# Designing a nanobody against UPF0225 protein CWE24_11280

The target, UPF0225 protein CWE24_11280: MNKPVSKKCPCGGGKYAKCCEPFHTGTKLPRTPEELMRSRYSAYARGLTEYVRSSWHPSTLPEGLTLEDNPEWLQLQIIATGSHGNRGYVHFKAYFQVDDDIGVMEEQSHFVREQGRWYYLEGEVVDA

The starting nanobody (both chains are numbered sequentially): QVQLVESGGGLVQAGGSLRLSCGASGTLSSESIMGWYRQASGKQRELVASINGGGNTNYADSVKGRFTISRDNAKNTVYLQMNSLKPEDTAVYYCKAEDFIHLRALTYWGQGTQVTVSS

Predicted structure:
Amino acid sequence: MNKPVSKKCPCGGGKYAKCCEPFHTGTKLPRTPEELMRSRYSAYARGLTEYVRSSWHPSTLPEGLTLEDNPEWLQLQIIATGSHGNRGYVHFKAYFQVDDDIGVMEEQSHFVREQGRWYYLEGEVVDA
Amino acid sequence: QVQLVESGGGLVQAGGSLRLSCGASGTLSSESIMGWYRQASGKQRELVASINGGGNTNYADSVKGRFTISRDNAKNTVYLQMNSLKPEDTAVYYCKAEDFIHLRALTYWGQGTQVTVSS
């Protein structure tokens, strides 16, 4: 039997139906780098591969993107955000489960807006 | 793009020791997990030992007390000290690195190095 699906949004922004689901169904478009980042994190956590692909800028989209081997994502912590014109960033930590360990990745993600839509462009590891 | 290169394999008599090294050609995050797997002829590849960036280790029961994994994060290198070797340890030993970056798990494997333990 499948485990019950939580009504909470993986990104921590409340109920999924009122947080990231509208972005995933295409009812709304993210208006800021932070909204996009939260929606992408939630898509990773829920295995929504097409949302992850479609929100990725084509110039940096990996060939053969799959989420089959991704870890269980446990928590998103937004540390800082910013934007200027059509560029933005989100600095975050994401916690994940691997076997008996809990890991954390820390990244500064960079985003661009083209034709009114925000896209993930690339990220860099943060050694804080 | 990370490439893993193993070294240190060879032929050794039972009771002997070998030290395997695996160097990464690219940068791995501090949260990456590196480890050693082995595959004996006709068997499935199995975990031997793993170590994360914080130094937490995991060992297969068959090698506990005989093998020690260690990691030099500055050199992006993982080592496997294999003591009290037995013929049953004969296998191809593979280095693995798993990095958690861009909300993905990225897996890298080395080409493998043969370890042969003679009676």

All structures and outcomes here are computed predictions, untested by experiment.

## Round 1

What happens when the binder takes N56R in CDR2, plus F100W, H102L and R104N in CDR3?

The modelled interaction gets much weaker, and the starting sequence remains the working design. Originally, binder H102 hydrogen-bonds to target Y44, E107 and Y120, while F100 and R104 rest on hydrophobic surfaces and N56 only grazes the target. The variant has no reliable placement, and no single mutation can be blamed.

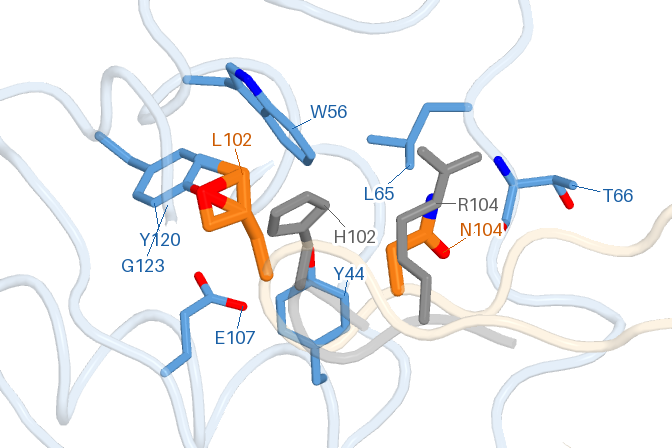
H102L and R104N near target Y44, L65 and E107, with old side chains gray, new ones orange and target residues blue. In every panel, a dashed line is a polar contact in that particular model; the description keeps to bonds found in a majority of the models.

## Round 2

How does CDR3 respond to H102G, L103G and R104L?

This variant falls far behind in the prediction and is dropped. Binder L103 normally nestles among target Y41, Y44, W73, F92 and M105. Adjacent glycines remove side chains and loosen the loop, which may explain why no convincing complex emerges.

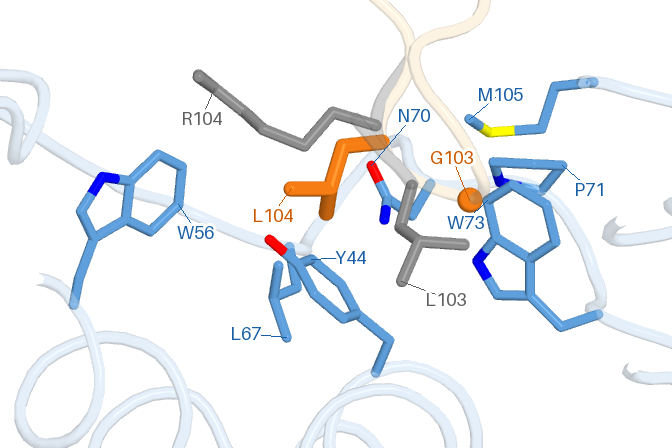
L103G and R104L, overlaid on the earlier design's pose, near target Y44, W56 and W73.

## Round 3

What does F100L do on its own?

It makes a poorer predicted binder, so phenylalanine stays. The CDR3 ring lies against target P71, F96 and V98, whereas the leucine variant's position is uncertain. Leucine is also hydrophobic, so this patch probably needs a broad, flat side chain.

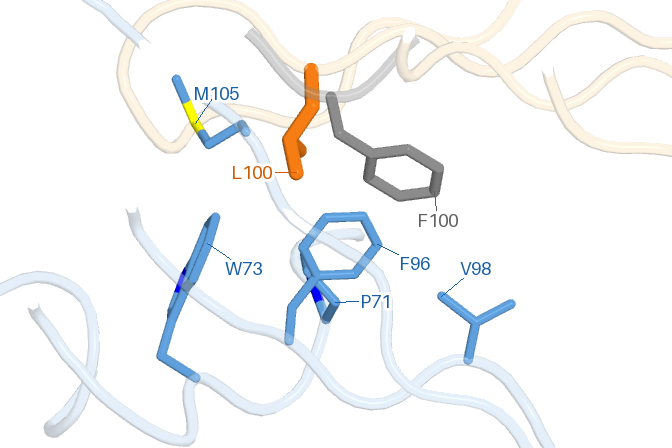
F100L beside target P71, F96 and V98.

## Round 4

And R104N by itself?

The mutation is predicted to be deleterious and is set aside. Asparagine still touches target Y44 and L65, though a short polar group may suit them less than arginine's long stem. Elsewhere, binder H102 gains packing, but binder E31 loses target V104 and binder F100 loses target V98.

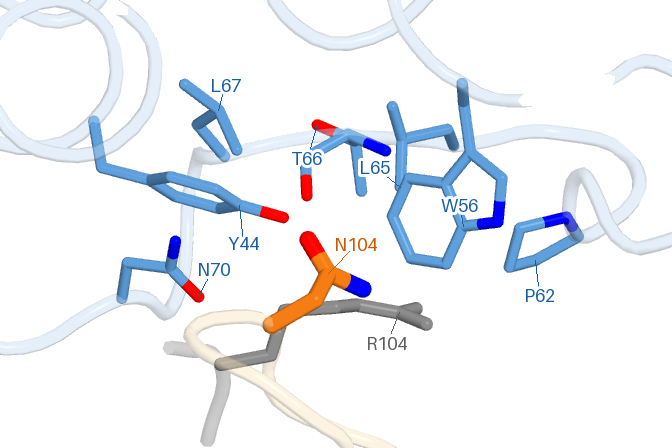
R104N near target Y44, W56 and L65.

## Round 5

What comes of I33K in CDR1?

The modelled interaction gets stronger, and K33 joins the working design. Isoleucine leans on target V98, while lysine forms a salt bridge with neighbouring D99. Positive charge plausibly suits this acidic target loop, which continues through D100 and D101.

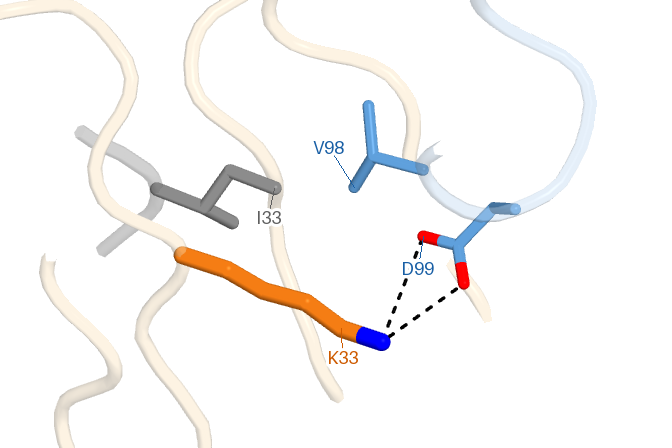
I33K beside target V98 and D99.

## Round 6

How do E31L in CDR1 and R104L and A105R in CDR3 fare together?

They come out ahead in the prediction, and all are carried forward. The binder shifts, and its position 31 trades target F96 and V104 for M105. Binder L104 lies against target W56, P62 and L65, exchanging arginine's contact with Y44 for P62. Binder R105 hydrogen-bonds to the backbone of target D69 and touches P71 and V98, where alanine offered a backbone bond to N70.

Putting leucines in place of charges on hydrophobic surfaces makes chemical sense, but the credit belongs to the set.

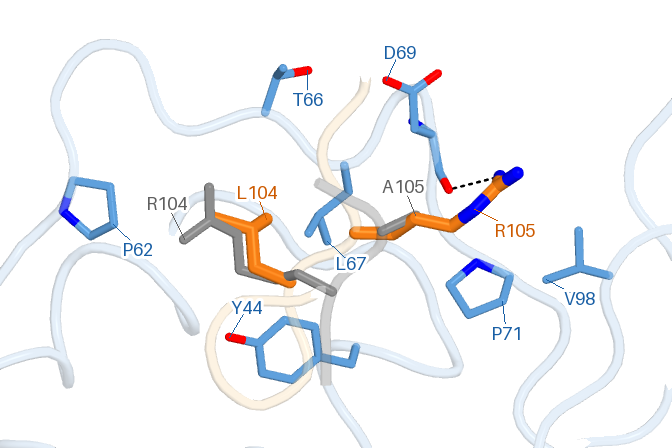
R104L and A105R near target P62, D69, P71 and V98.

## Round 7

What follows from combining S30G, F100S, L104M and R105S?

The result is a much poorer predicted binder with no dependable pose, and it is discarded. The mutations remove the ring at binder position 100 and the arginine reaching target D69. They also alter binder S30, which bonds to target D127, and L104, so several losses could contribute.

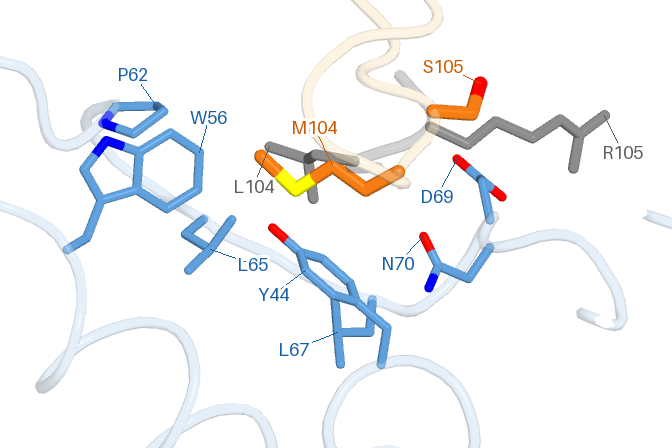
L104M and R105S near target W56, L65 and D69.

## Round 8

Does L106Y in CDR3 make a difference?

It comes out behind in the prediction, and leucine is retained. Leucine just brushes target D69, and tyrosine just brushes P62. Such marginal contacts do not explain the decline.

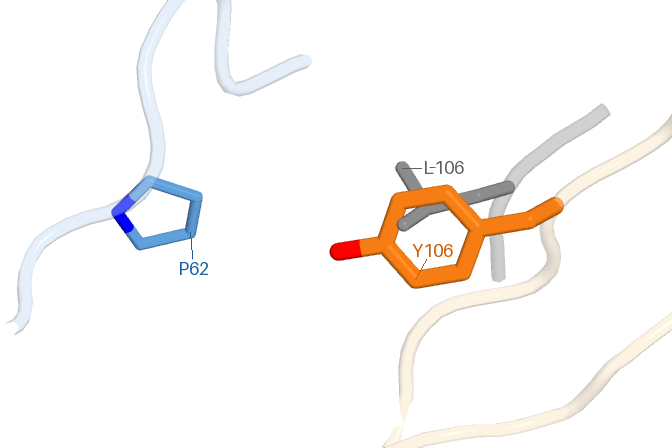
L106Y near target P62.

## Round 9

What is the effect of H102Y?

The mutation is predicted to be strongly deleterious and is not kept. Binder H102 sits against target M37, Y44, F92 and Y120 and hydrogen-bonds to E107. Tyrosine bonds through its backbone to Y44 and E107, but leans on W56 and G123 instead. Binder F100 meanwhile loses target P71, W73 and M105, suggesting that the larger ring unsettles CDR3.

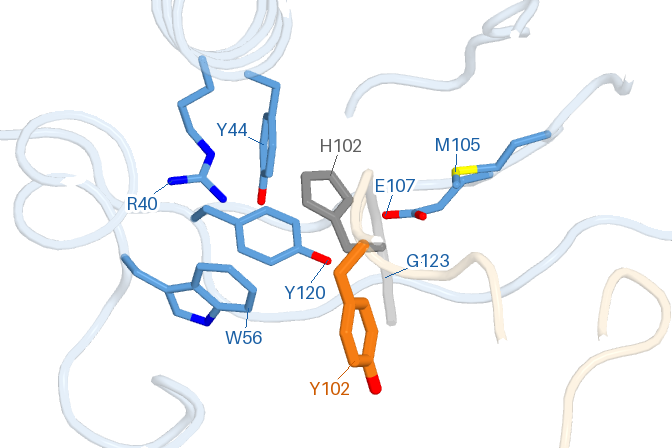
H102Y among target Y44, W56, E107 and G123.

## Round 10

Where do S30F, L31I, L104G and R105S take the design?

They put it far behind in the prediction, so none is adopted. Glycine and serine remove the CDR3 side chains that meet target W56, P62, L65 and D69, while the CDR1 mutations alter the partners of target D127 and M105. Without a trustworthy pose, the causes cannot be separated.

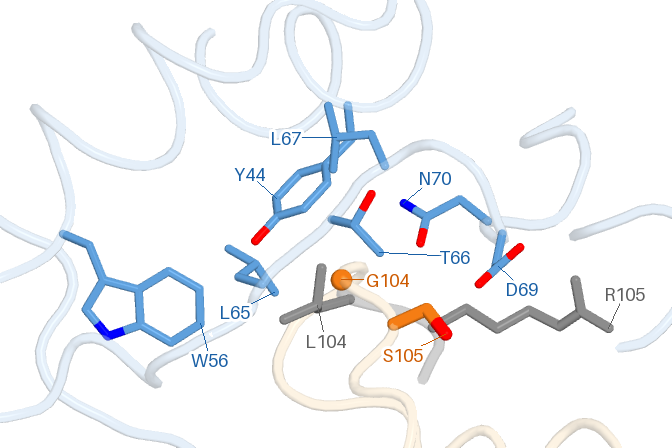
R105S and L104G near target W56, L65 and D69.

## Round 11

What about S30L, K33R and F100R?

The modelled interaction becomes far weaker, leaving the working design unchanged. Binder L30 and R33 make no lasting contact, forfeiting the bonds to target D127 and D99. Binder R100 keeps target F96 but loses P71, W73 and M105. A charge probably suits that hydrophobic patch poorly, although it is not tested alone.

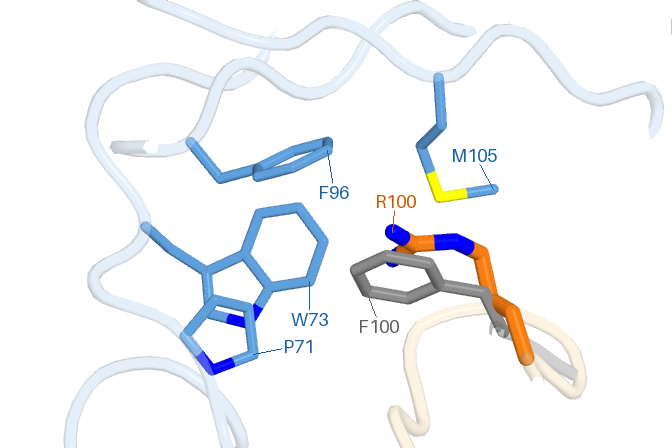
F100R beside target P71, W73, F96 and M105.

## Round 12

How does the binder take L103N?

It becomes a far poorer predicted binder, and the mutation is dropped. Leucine fills the aromatic pocket of target Y41, Y44, W73 and F92, while the asparagine variant cannot be placed with confidence. The side chains are similar in size, so burying a polar amide is the likely problem.

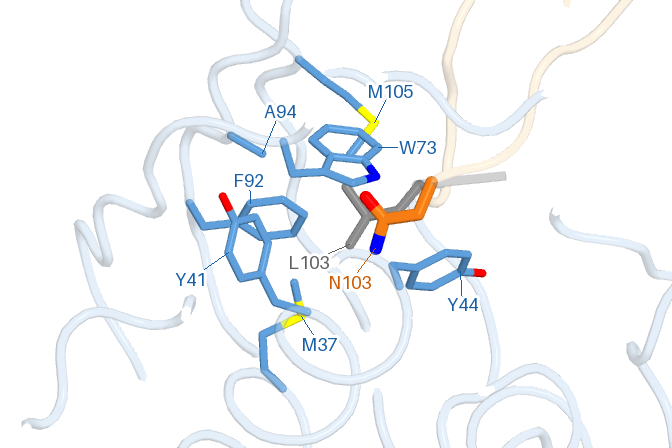
L103N among target Y41, Y44, W73 and F92.

## Round 13

What do K33I, E98V, H102G and L106Y do in combination?

The modelled interaction gets much stronger, and this becomes the working design. Binder G102 gives up histidine's packing, but its backbone hydrogen-bonds to target Y44, E107 and Y120, perhaps because it can approach more closely. Binder I33 exchanges the salt bridge for contact with target F96 and D101. Position 98 of the binder stays clear of the target, and its Y106 only skims target P62. In CDR2, S50 and N52 gain hydrogen bonds to target D101 and the I102 backbone, respectively.

No mutation can claim the gain alone, and context evidently matters. L106Y falls behind in round 8, H102G belongs to the losing set of round 2, and K33I reverses round 5.

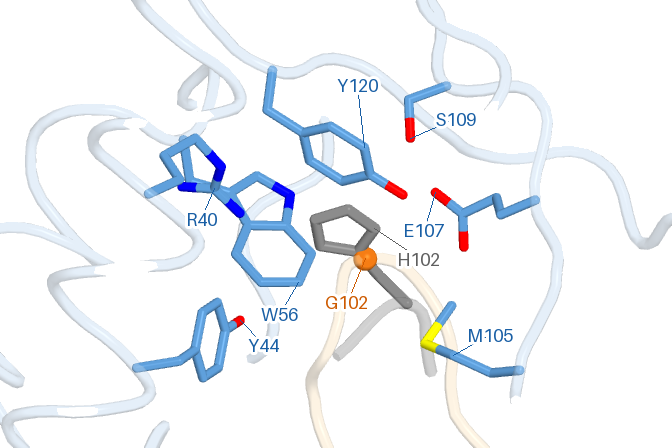
H102G near target Y44, E107 and Y120.

## Round 14

What does S50P do in CDR2?

It is predicted to be highly deleterious, so serine remains. Proline cannot donate serine's hydrogen bond to target D101, and it may also distort the backbone. The binder shifts, gaining some CDR3 contacts while its I33 loses target F96 and D101 and its N52 loses target I102.

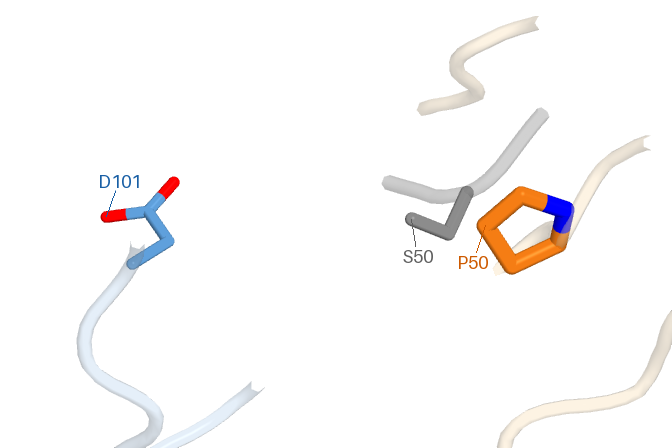
S50P beside target D101.

## Round 15

How does S29N in CDR1 compare?

It comes out behind in the prediction and is left out. Serine hardly meets target V125 and D127, whereas asparagine hydrogen-bonds to the backbone of target E106. The contacts do not explain the loss, a reminder that an extra hydrogen bond need not help.

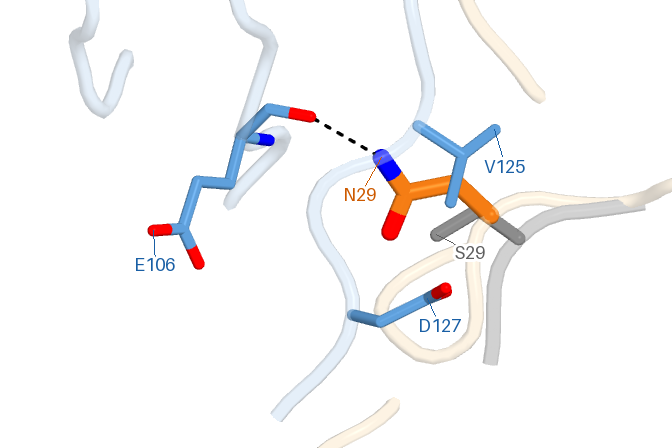
S29N near target E106, V125 and D127.

## Round 16

What results from S50N, N52W and N58Y in CDR2?

The modelled interaction weakens sharply, and the mutations are not kept. The original residues hydrogen-bond to target D101 and the backbones of D100 and I102. Afterwards, binder N50 merely grazes target D99, W52 rests on target V98, and Y58 has no consistent partner. The new packing apparently cannot replace that polar network.

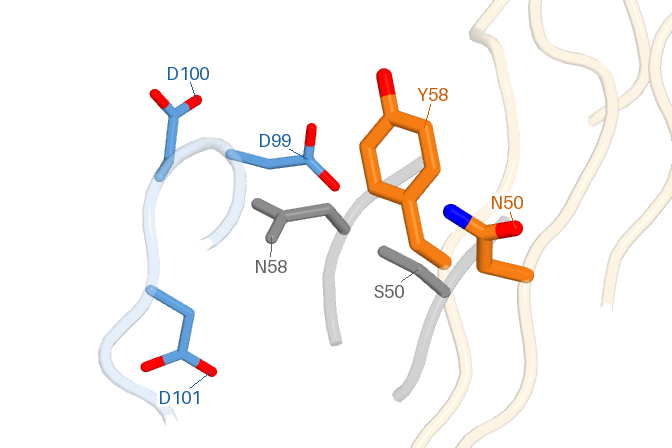
N58Y and S50N near target D99, D100 and D101.

## What this target wants

The best design comes from round 13 and is a far better predicted binder than the start, with a confidently modelled interface. It carries E31L, E98V, H102G, R104L, A105R and L106Y.

Its sequence: QVQLVESGGGLVQAGGSLRLSCGASGTLSSLSIMGWYRQASGKQRELVASINGGGNTNYADSVKGRFTISRDNAKNTVYLQMNSLKPEDTAVYYCKAVDFIGLLRYTYWGQGTQVTVSS

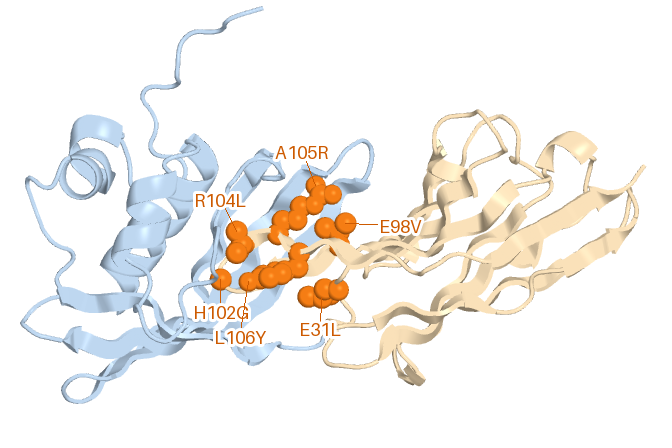
The final complex, with the target pale blue, the binder pale orange and side chains that differ from the start as orange spheres.

The predictions favor a hydrophobic CDR3 core. Binder L103 fills the pocket of target Y41, Y44, W73 and F92, while binder F100 covers target P71, W73, F96 and M105. Between them, glycine at binder position 102 bonds through its backbone to target Y44, E107 and Y120. Binder L104 meets target W56, P62 and L65, and binder R105 reaches target D69, though these choices, like G102, win only within sets.

Around that core, the predictions favor hydrophobic L31 and I33 in CDR1, against target V104 and F96 respectively, with binder S30 bonding to target D127. Lysine at binder position 33 also helps in an earlier context. In CDR2, small polar S50, N52 and N58 suit the target loop from D100 to I102.

The predictions disfavor giving up binder F100's ring, placing asparagine at binder positions 103 or 104, enlarging 102 to tyrosine, and breaking the CDR2 hydrogen bonds with proline or bulkier side chains.